Design review of a nanobody against a Frankiaceae TadE-like protein

A tyrosine on a short loop between two helices is the most distinctive residue of this site on the TadE-like protein from Frankiaceae. Its neighbors include many alanines and glycines, along with some larger aliphatic and acidic residues.

Target sequence: MLLVVIQFALWAHASHVAASAARGGADAARVYGAAPTAGDDAARLILAQLGGTVLTGTGVQLDRRPETVTVTVTGNAVSLLPGISLPVTGHATGTLERPTP

Starting nanobody (VHH): QVQLQESGGGLVQAGGSLRLSCAASGTTFDSVQSGWYRQAPGKQREWVAGINFNGNPNYADFVKGRFTISRDNAKNTVFLQMNSLKPEDTAVYYCNRLVFLGGRLQEPWGKGTQVTVSS

Backbone model:
Amino acid sequence: MLLVVIQFALWAHASHVAASAARGGADAARVYGAAPTAGDDAARLILAQLGGTVLTGTGVQLDRRPETVTVTVTGNAVSLLPGISLPVTGHATGTLERPTP
Amino acid sequence: QVQLQESGGGLVQAGGSLRLSCAASGTTFDSVQSGWYRQAPGKQREWVAGINFNGNPNYADFVKGRFTISRDNAKNTVFLQMNSLKPEDTAVYYCNRLVFLGGRLQEPWGKGTQVTVSS
């Protein structure tokens, strides 16, 4: 019972980190004048700072549309059982900034 | 709190060069991207150049090899080398950064430095 509670807490934290990274990536990617890599860079920086020991095998995907950008962050929560994979996914969408008139 | 300060602006004759600096100060932070923008009177602010986390530069088409962005990681400073300046380059030049600080992504801006290119 205690092990299941701890495993759930690790999974929940990993899920939160993935969501935060996706939001940060979308926020960066939407900025006027942002480099093409800004969303990926922001998401990976957040993963490095927050996801250290709870998330492995991370991936970042950007989907740019004419008016929006969507960032998807994937990874696996650390499992207390060796060889078990616990996938997590975070998604965020931002409206692309426009220069003011 | 991240504070940015531009320097290096001034008056220069056409064909001349200036080097702008953007120094960052404040608490510990991580930069995702640093960029230079400019705004001439009566016009929209326009992006000039950027340099990402990995040090890869990126430029607007109108600079066409005249400007070079670089950074000094040890001094937390970003530079814009402007060569072959034209009167059309006259503007207030701003730097900004996308920074991760205190669990948030922030976009601090500098106060701007005037660049004036005379004929």

All structures and effects described here come from a structural model, so they are plausible predictions that no experiment has checked. Residues are numbered sequentially along each chain, not by an antibody convention.

In the starting design, framework residues Y37 and W47 of the nanobody meet the target loop at Y32 and G33. CDR1 and CDR2 lie along the helix carrying target D41 and L45, while CDR3 reaches both that helix and the one carrying target D27 and A28. Each candidate is made by mutating the best nanobody so far, called the template, and is compared with it.

The first candidate is F100Y in CDR3, where the phenylalanine rests against target I46 and Q49. The mutation is predicted to be deleterious. The nanobody can no longer be placed reliably on the target, so the contacts do not explain the cost of the added hydroxyl.

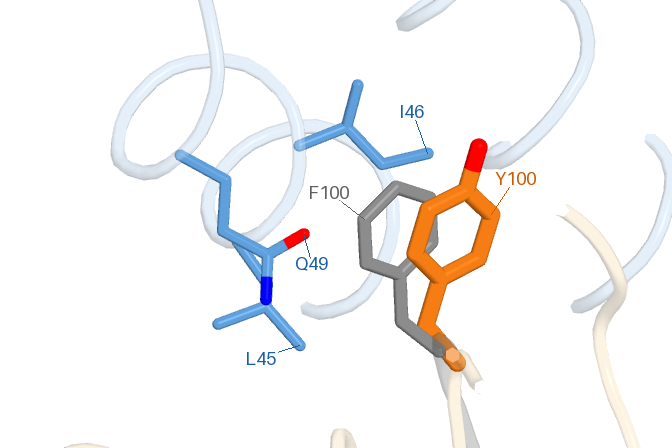
F100Y is shown with the old side chain in gray, the new one in orange, and target L45, I46 and Q49 in blue. Here and below, any dashes link polar atoms that lie close in one sampled model; the text follows the consensus of the predictions, so the two can differ.

D30I replaces a CDR1 aspartate that touches target L45 and hydrogen bonds to target Q49. The predicted effect is deleterious, and no dependable binding arrangement emerges. Isoleucine cannot make that hydrogen bond, which this template may need.

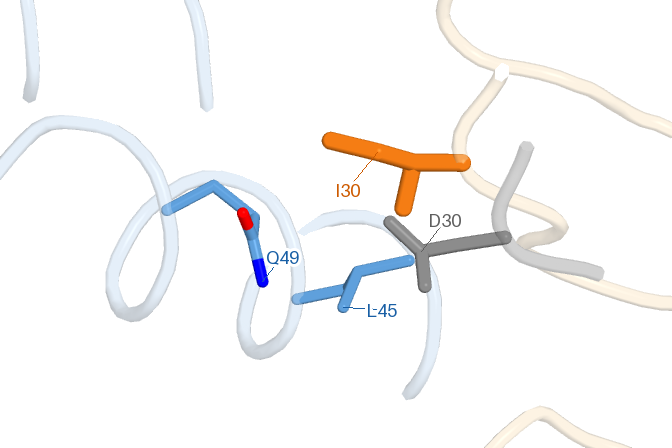
D30I is shown beside target L45 and Q49.

L105R changes a CDR3 leucine lying against target D27 and A28. Arginine is predicted to be deleterious, leaving the complex poorly defined. It could in principle pair with the aspartate, but its long, charged side chain probably fits badly so close to the helix.

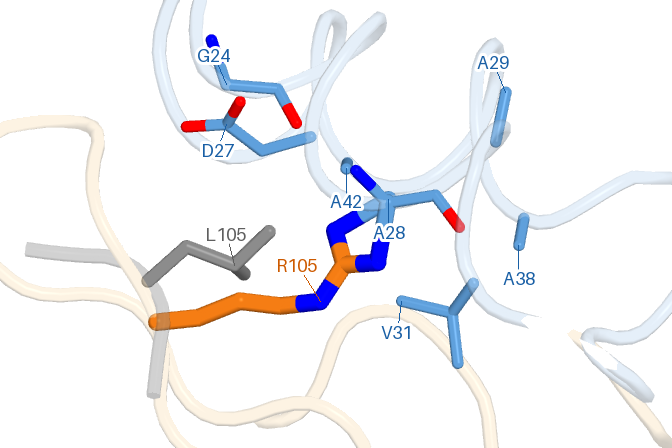
L105R appears among target residues including G24, D27, A28 and V31.

D30S puts a small polar residue in place of the aspartate that meets target L45 and Q49. This is predicted to be deleterious, with no trustworthy placement of the nanobody. Serine may be too short to preserve either the hydrogen bond or the packing.

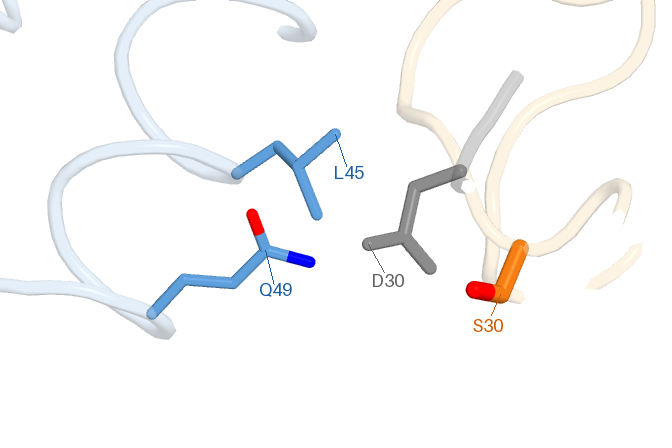
D30S is drawn with target L45 and Q49.

L105V shortens the side chain over target D27 and A28 while keeping it nonpolar. The candidate is predicted to be deleterious, and its new contacts are uncertain. Valine, one carbon smaller, plausibly falls short of the helix surface.

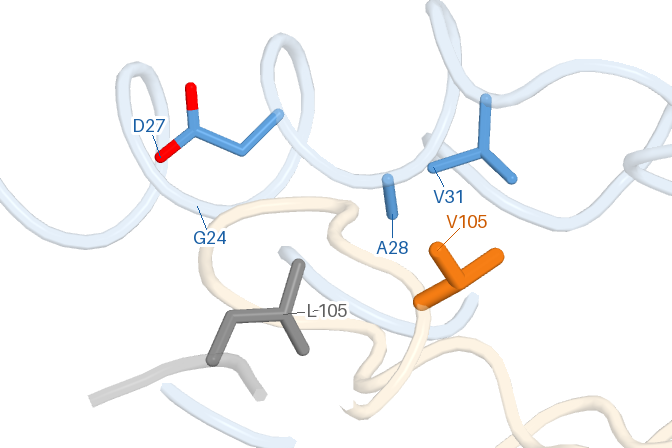
L105V is overlaid on the template's pose near target G24, D27, A28 and V31.

L105E exchanges the same leucine, next to target D27 and A28, for an acid. The prediction is a deleterious change with no settled complex. Repulsion from target D27 and the cost of partly burying a charge are likely reasons.

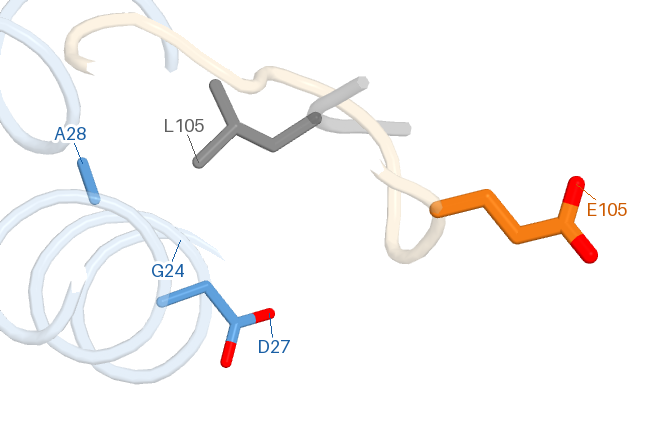
L105E is overlaid on the template's pose near target G24, D27 and A28.

D30E and N54F come together, lengthening the aspartate that contacts target L45 and Q49 and replacing a CDR2 asparagine that only grazes target D41. The pair is predicted to be deleterious. The binding geometry is unresolved, and the loss cannot be assigned to either mutation.

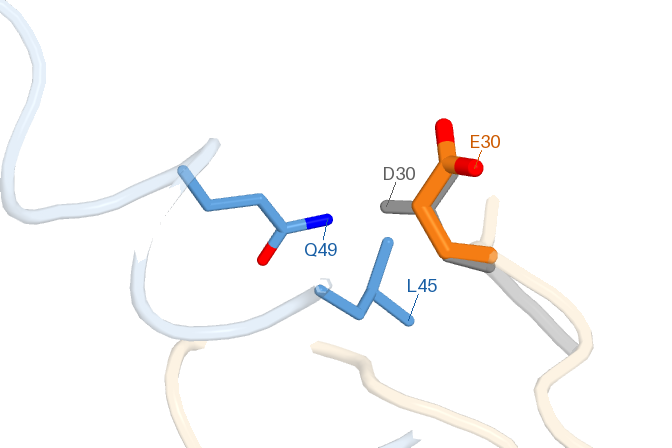
D30E is overlaid on the template's pose beside target L45 and Q49.

F53A removes the CDR2 ring that leans on target D41. Its removal is predicted to be deleterious, and the nanobody's position becomes doubtful. The ring probably covers a stretch of helix that alanine cannot reach.

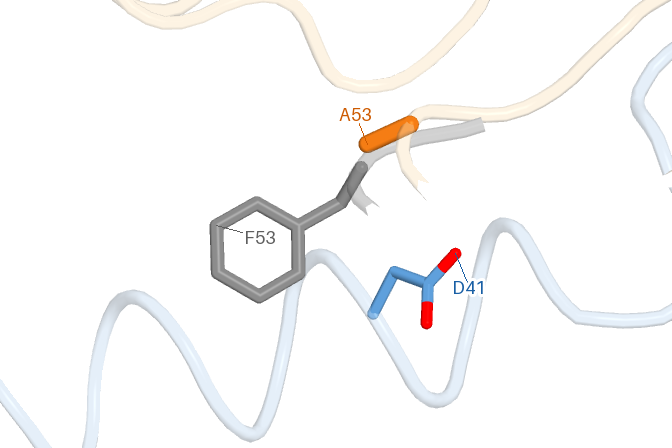
F53A is shown with target D41.

S31V alters a CDR1 serine that has no consistent contact with the target. It is predicted to be beneficial, and the candidate becomes the template. The valine only brushes target L45, which explains little, although its branched side chain might help by restraining CDR1.

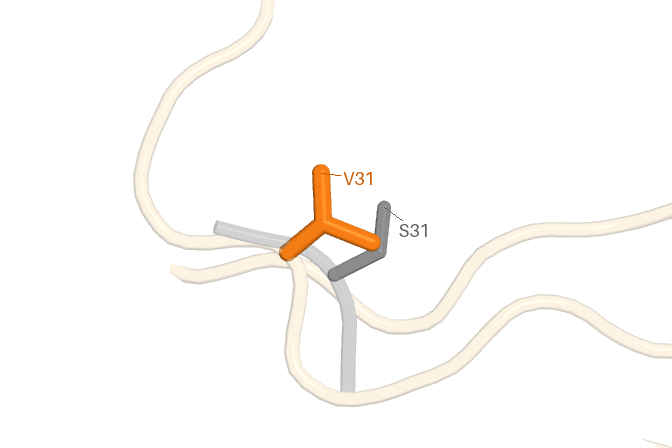
S31V is shown with no target residue near enough to draw.

L98A trims a CDR3 leucine that sits on target A28. Alanine here is predicted to be deleterious and gives no reliable complex. Because target A28 is so small, the nanobody probably has to supply the bulk, and two facing alanines would leave a gap.

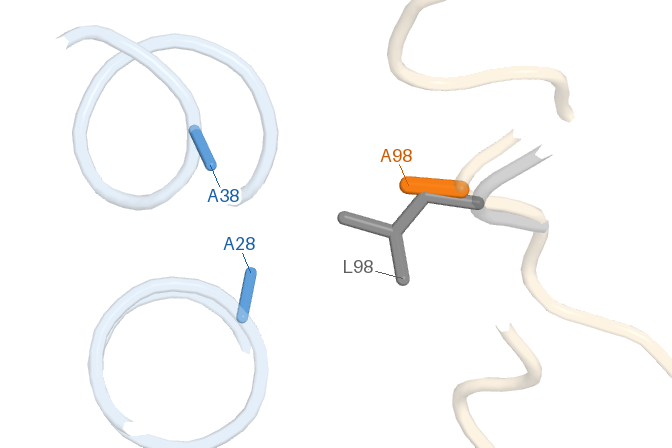
L98A appears with target A28 and A38.

F100Y is now made on the template carrying V31, where the phenylalanine contacts target G24, A42 and I46. It is predicted to be deleterious in this setting too. The tyrosine lies against target L45 instead, suggesting that the hydroxyl displaces the ring from its nonpolar seat between the helices.

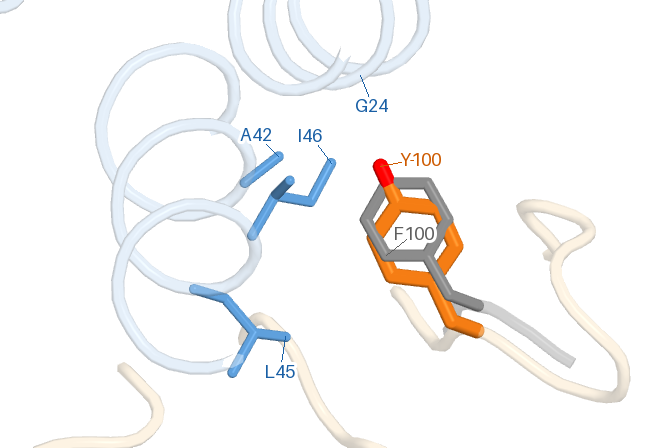
F100Y is drawn with target G24, A42, L45 and I46.

L105I swaps the leucine on target D27 and A28 for its isomer. The swap is predicted to be beneficial and is carried forward. Isoleucine contacts target G24 and D27, and it likely suits the flat surface at the glycine by keeping leucine's nonpolar bulk in a different shape.

Shifts elsewhere may contribute. Nanobody D30 gains contact with target L45, and nanobody Q33 gains a hydrogen bond to the backbone of target A35. Nanobody Y37 trades a hydrogen bond to the backbone of target G33 for packing against target Y32, while nanobody W47 and N52 lose their packing against target A35 and D41, respectively.

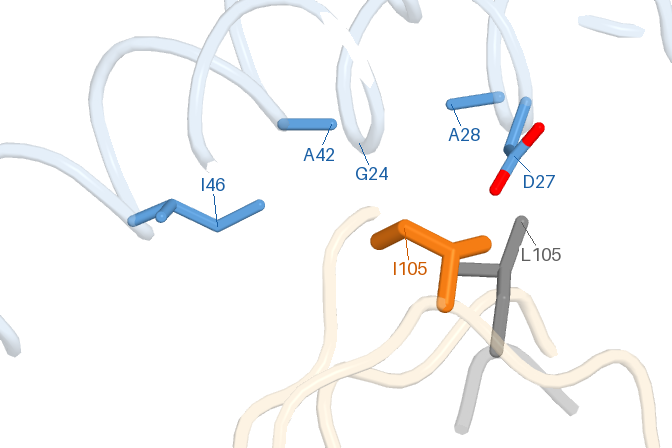
L105I is shown among target G24, D27, A28, A42 and I46.

On the template with both V31 and I105, F100Y replaces a ring that touches target L45, I46 and Q49. Here the mutation is predicted to be neutral, and the template keeps phenylalanine. Tyrosine holds the same contacts, while target Y32 gains a backbone hydrogen bond with nanobody R45 and loses packing with nanobody W47. In this placement the ring seems to have room for a hydroxyl but no use for one.

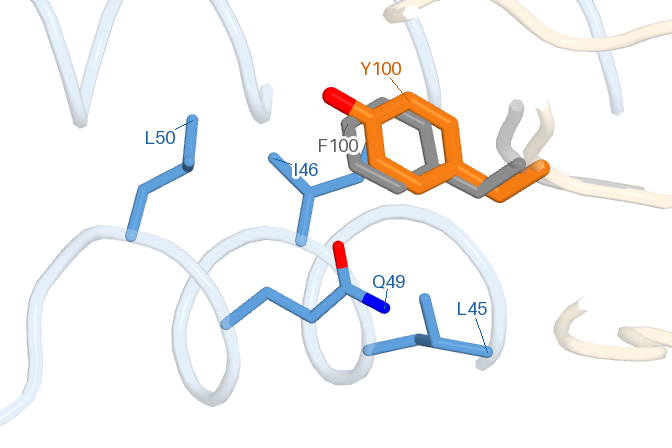
F100Y appears beside target L45, I46, Q49 and L50.

N58G removes a CDR2 side chain that lightly touches target A35 and P36. The model predicts a deleterious effect. Glycine makes no lasting contact, and nanobody W47 loses both its packing and its backbone hydrogen bond with target Y32. Nanobody R45 gains a backbone hydrogen bond to that tyrosine and nanobody N52 gains contact with target D41, apparently without compensating. Glycine's flexibility may loosen this side of the interface.

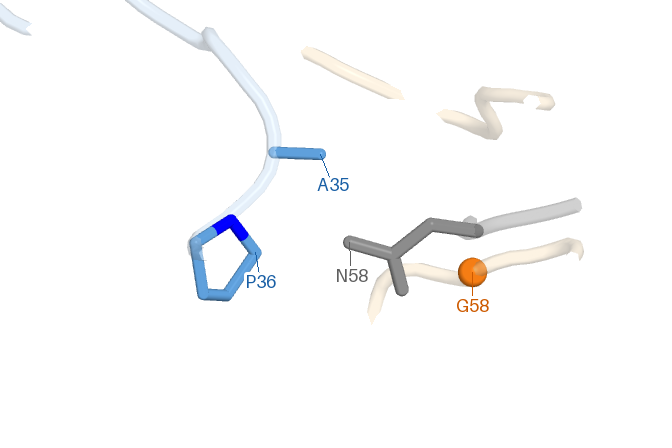
N58G is drawn with target A35 and P36.

F53S and I105T together put small hydroxyl-bearing residues in place of the ring on target D41 and the isoleucine on target G24 and D27. The combination is predicted to be strongly deleterious, with no credible placement on the target. Losing nonpolar bulk against both helices is a likely cause, consistent with F53A and L105V, but each mutation's share is unknown.

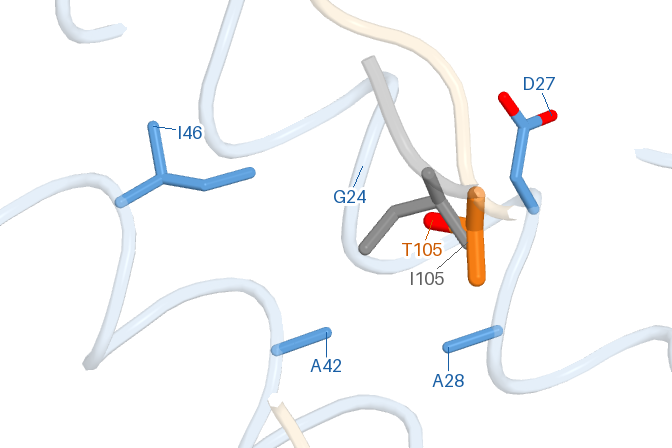
I105T is shown among target G24, D27, A28, A42 and I46.

D30I is next made on the template with V31 and I105, whose aspartate lies against target L45 and Q49 and hydrogen bonds to the latter. This time it is predicted to be beneficial, and it joins the template. Isoleucine touches both residues without the hydrogen bond, and target L45 gains contact with nanobody F53 while losing it with nanobody F100. Since the same mutation is predicted to be deleterious in the starting design, the intervening changes may seat the nanobody well enough for nonpolar packing to outweigh the lost bond.

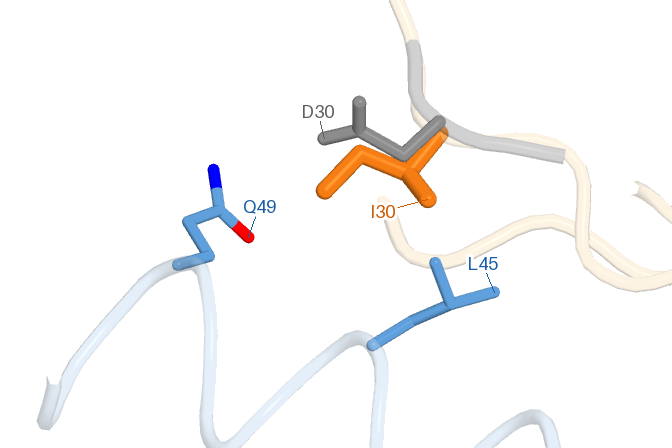
D30I appears next to target L45 and Q49.

L98I moves the branch point of the CDR3 side chain resting on target A28. A beneficial effect is predicted, and the mutation is kept. Isoleucine still meets target A28 and also reaches target V31 and A34, so it probably fills the nonpolar corner between helix and loop more completely.

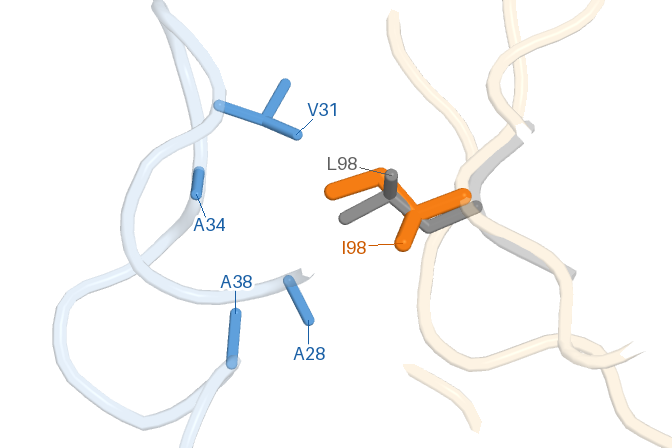
L98I is drawn with target A28, V31, A34 and A38.

N58F and E107I are made together. The CDR2 asparagine skims target A35 and P36, while the CDR3 glutamate touches target V31 and lies near the like charge of target E97. The pair is predicted to be beneficial, and both mutations are retained. The phenylalanine settles against target A35, and the isoleucine keeps the contact with target V31 without the charge. Added packing and relief of repulsion are both plausible reasons, but neither mutation is tested alone.

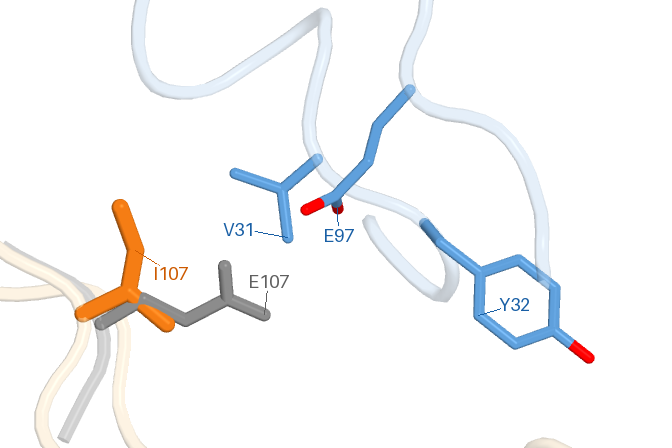
E107I is shown with target V31, Y32 and E97.

That candidate is the best design overall, carrying D30I, S31V, N58F, L98I, L105I and E107I. Together these mutations are predicted to be strongly beneficial relative to the start, and the interface is modelled with confidence.

Final nanobody: QVQLQESGGGLVQAGGSLRLSCAASGTTFIVVQSGWYRQAPGKQREWVAGINFNGNPFYADFVKGRFTISRDNAKNTVFLQMNSLKPEDTAVYYCNRIVFLGGRIQIPWGKGTQVTVSS

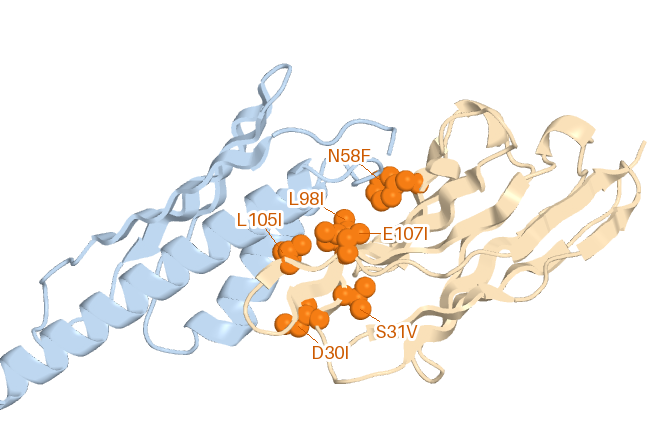
The whole final complex shows the target in pale blue and the nanobody in pale orange, with side chains that differ from the start as orange spheres.

The predictions favor a binder that holds the target loop through backbone hydrogen bonds and covers the flanking helices with nonpolar side chains. At the loop, nanobody Y37 and W47 pack against and hydrogen bond with target Y32, and nanobody Q33 bonds to the backbone of target G33 and A35, although no candidate tests these positions. In CDR3, isoleucine is favored at 98 and 105, over target G24, D27, A28 and V31. Along the other helix, the preferred residues are phenylalanine at nanobody 100 against target I46, Q49 and L50, phenylalanine at nanobody 53 against target D41 and L45, and isoleucine at nanobody 30 once V31 and I105 are present in the binder. Nanobody F58 and I107 are favored as a pair.

The predictions argue against charged or smaller residues at nanobody 105, alanine at 53 or 98, and glycine at 58, and tyrosine at 100 is neutral at best. They also depend on context, so a mutation that is disfavored on one template can deserve another look after the interface has changed.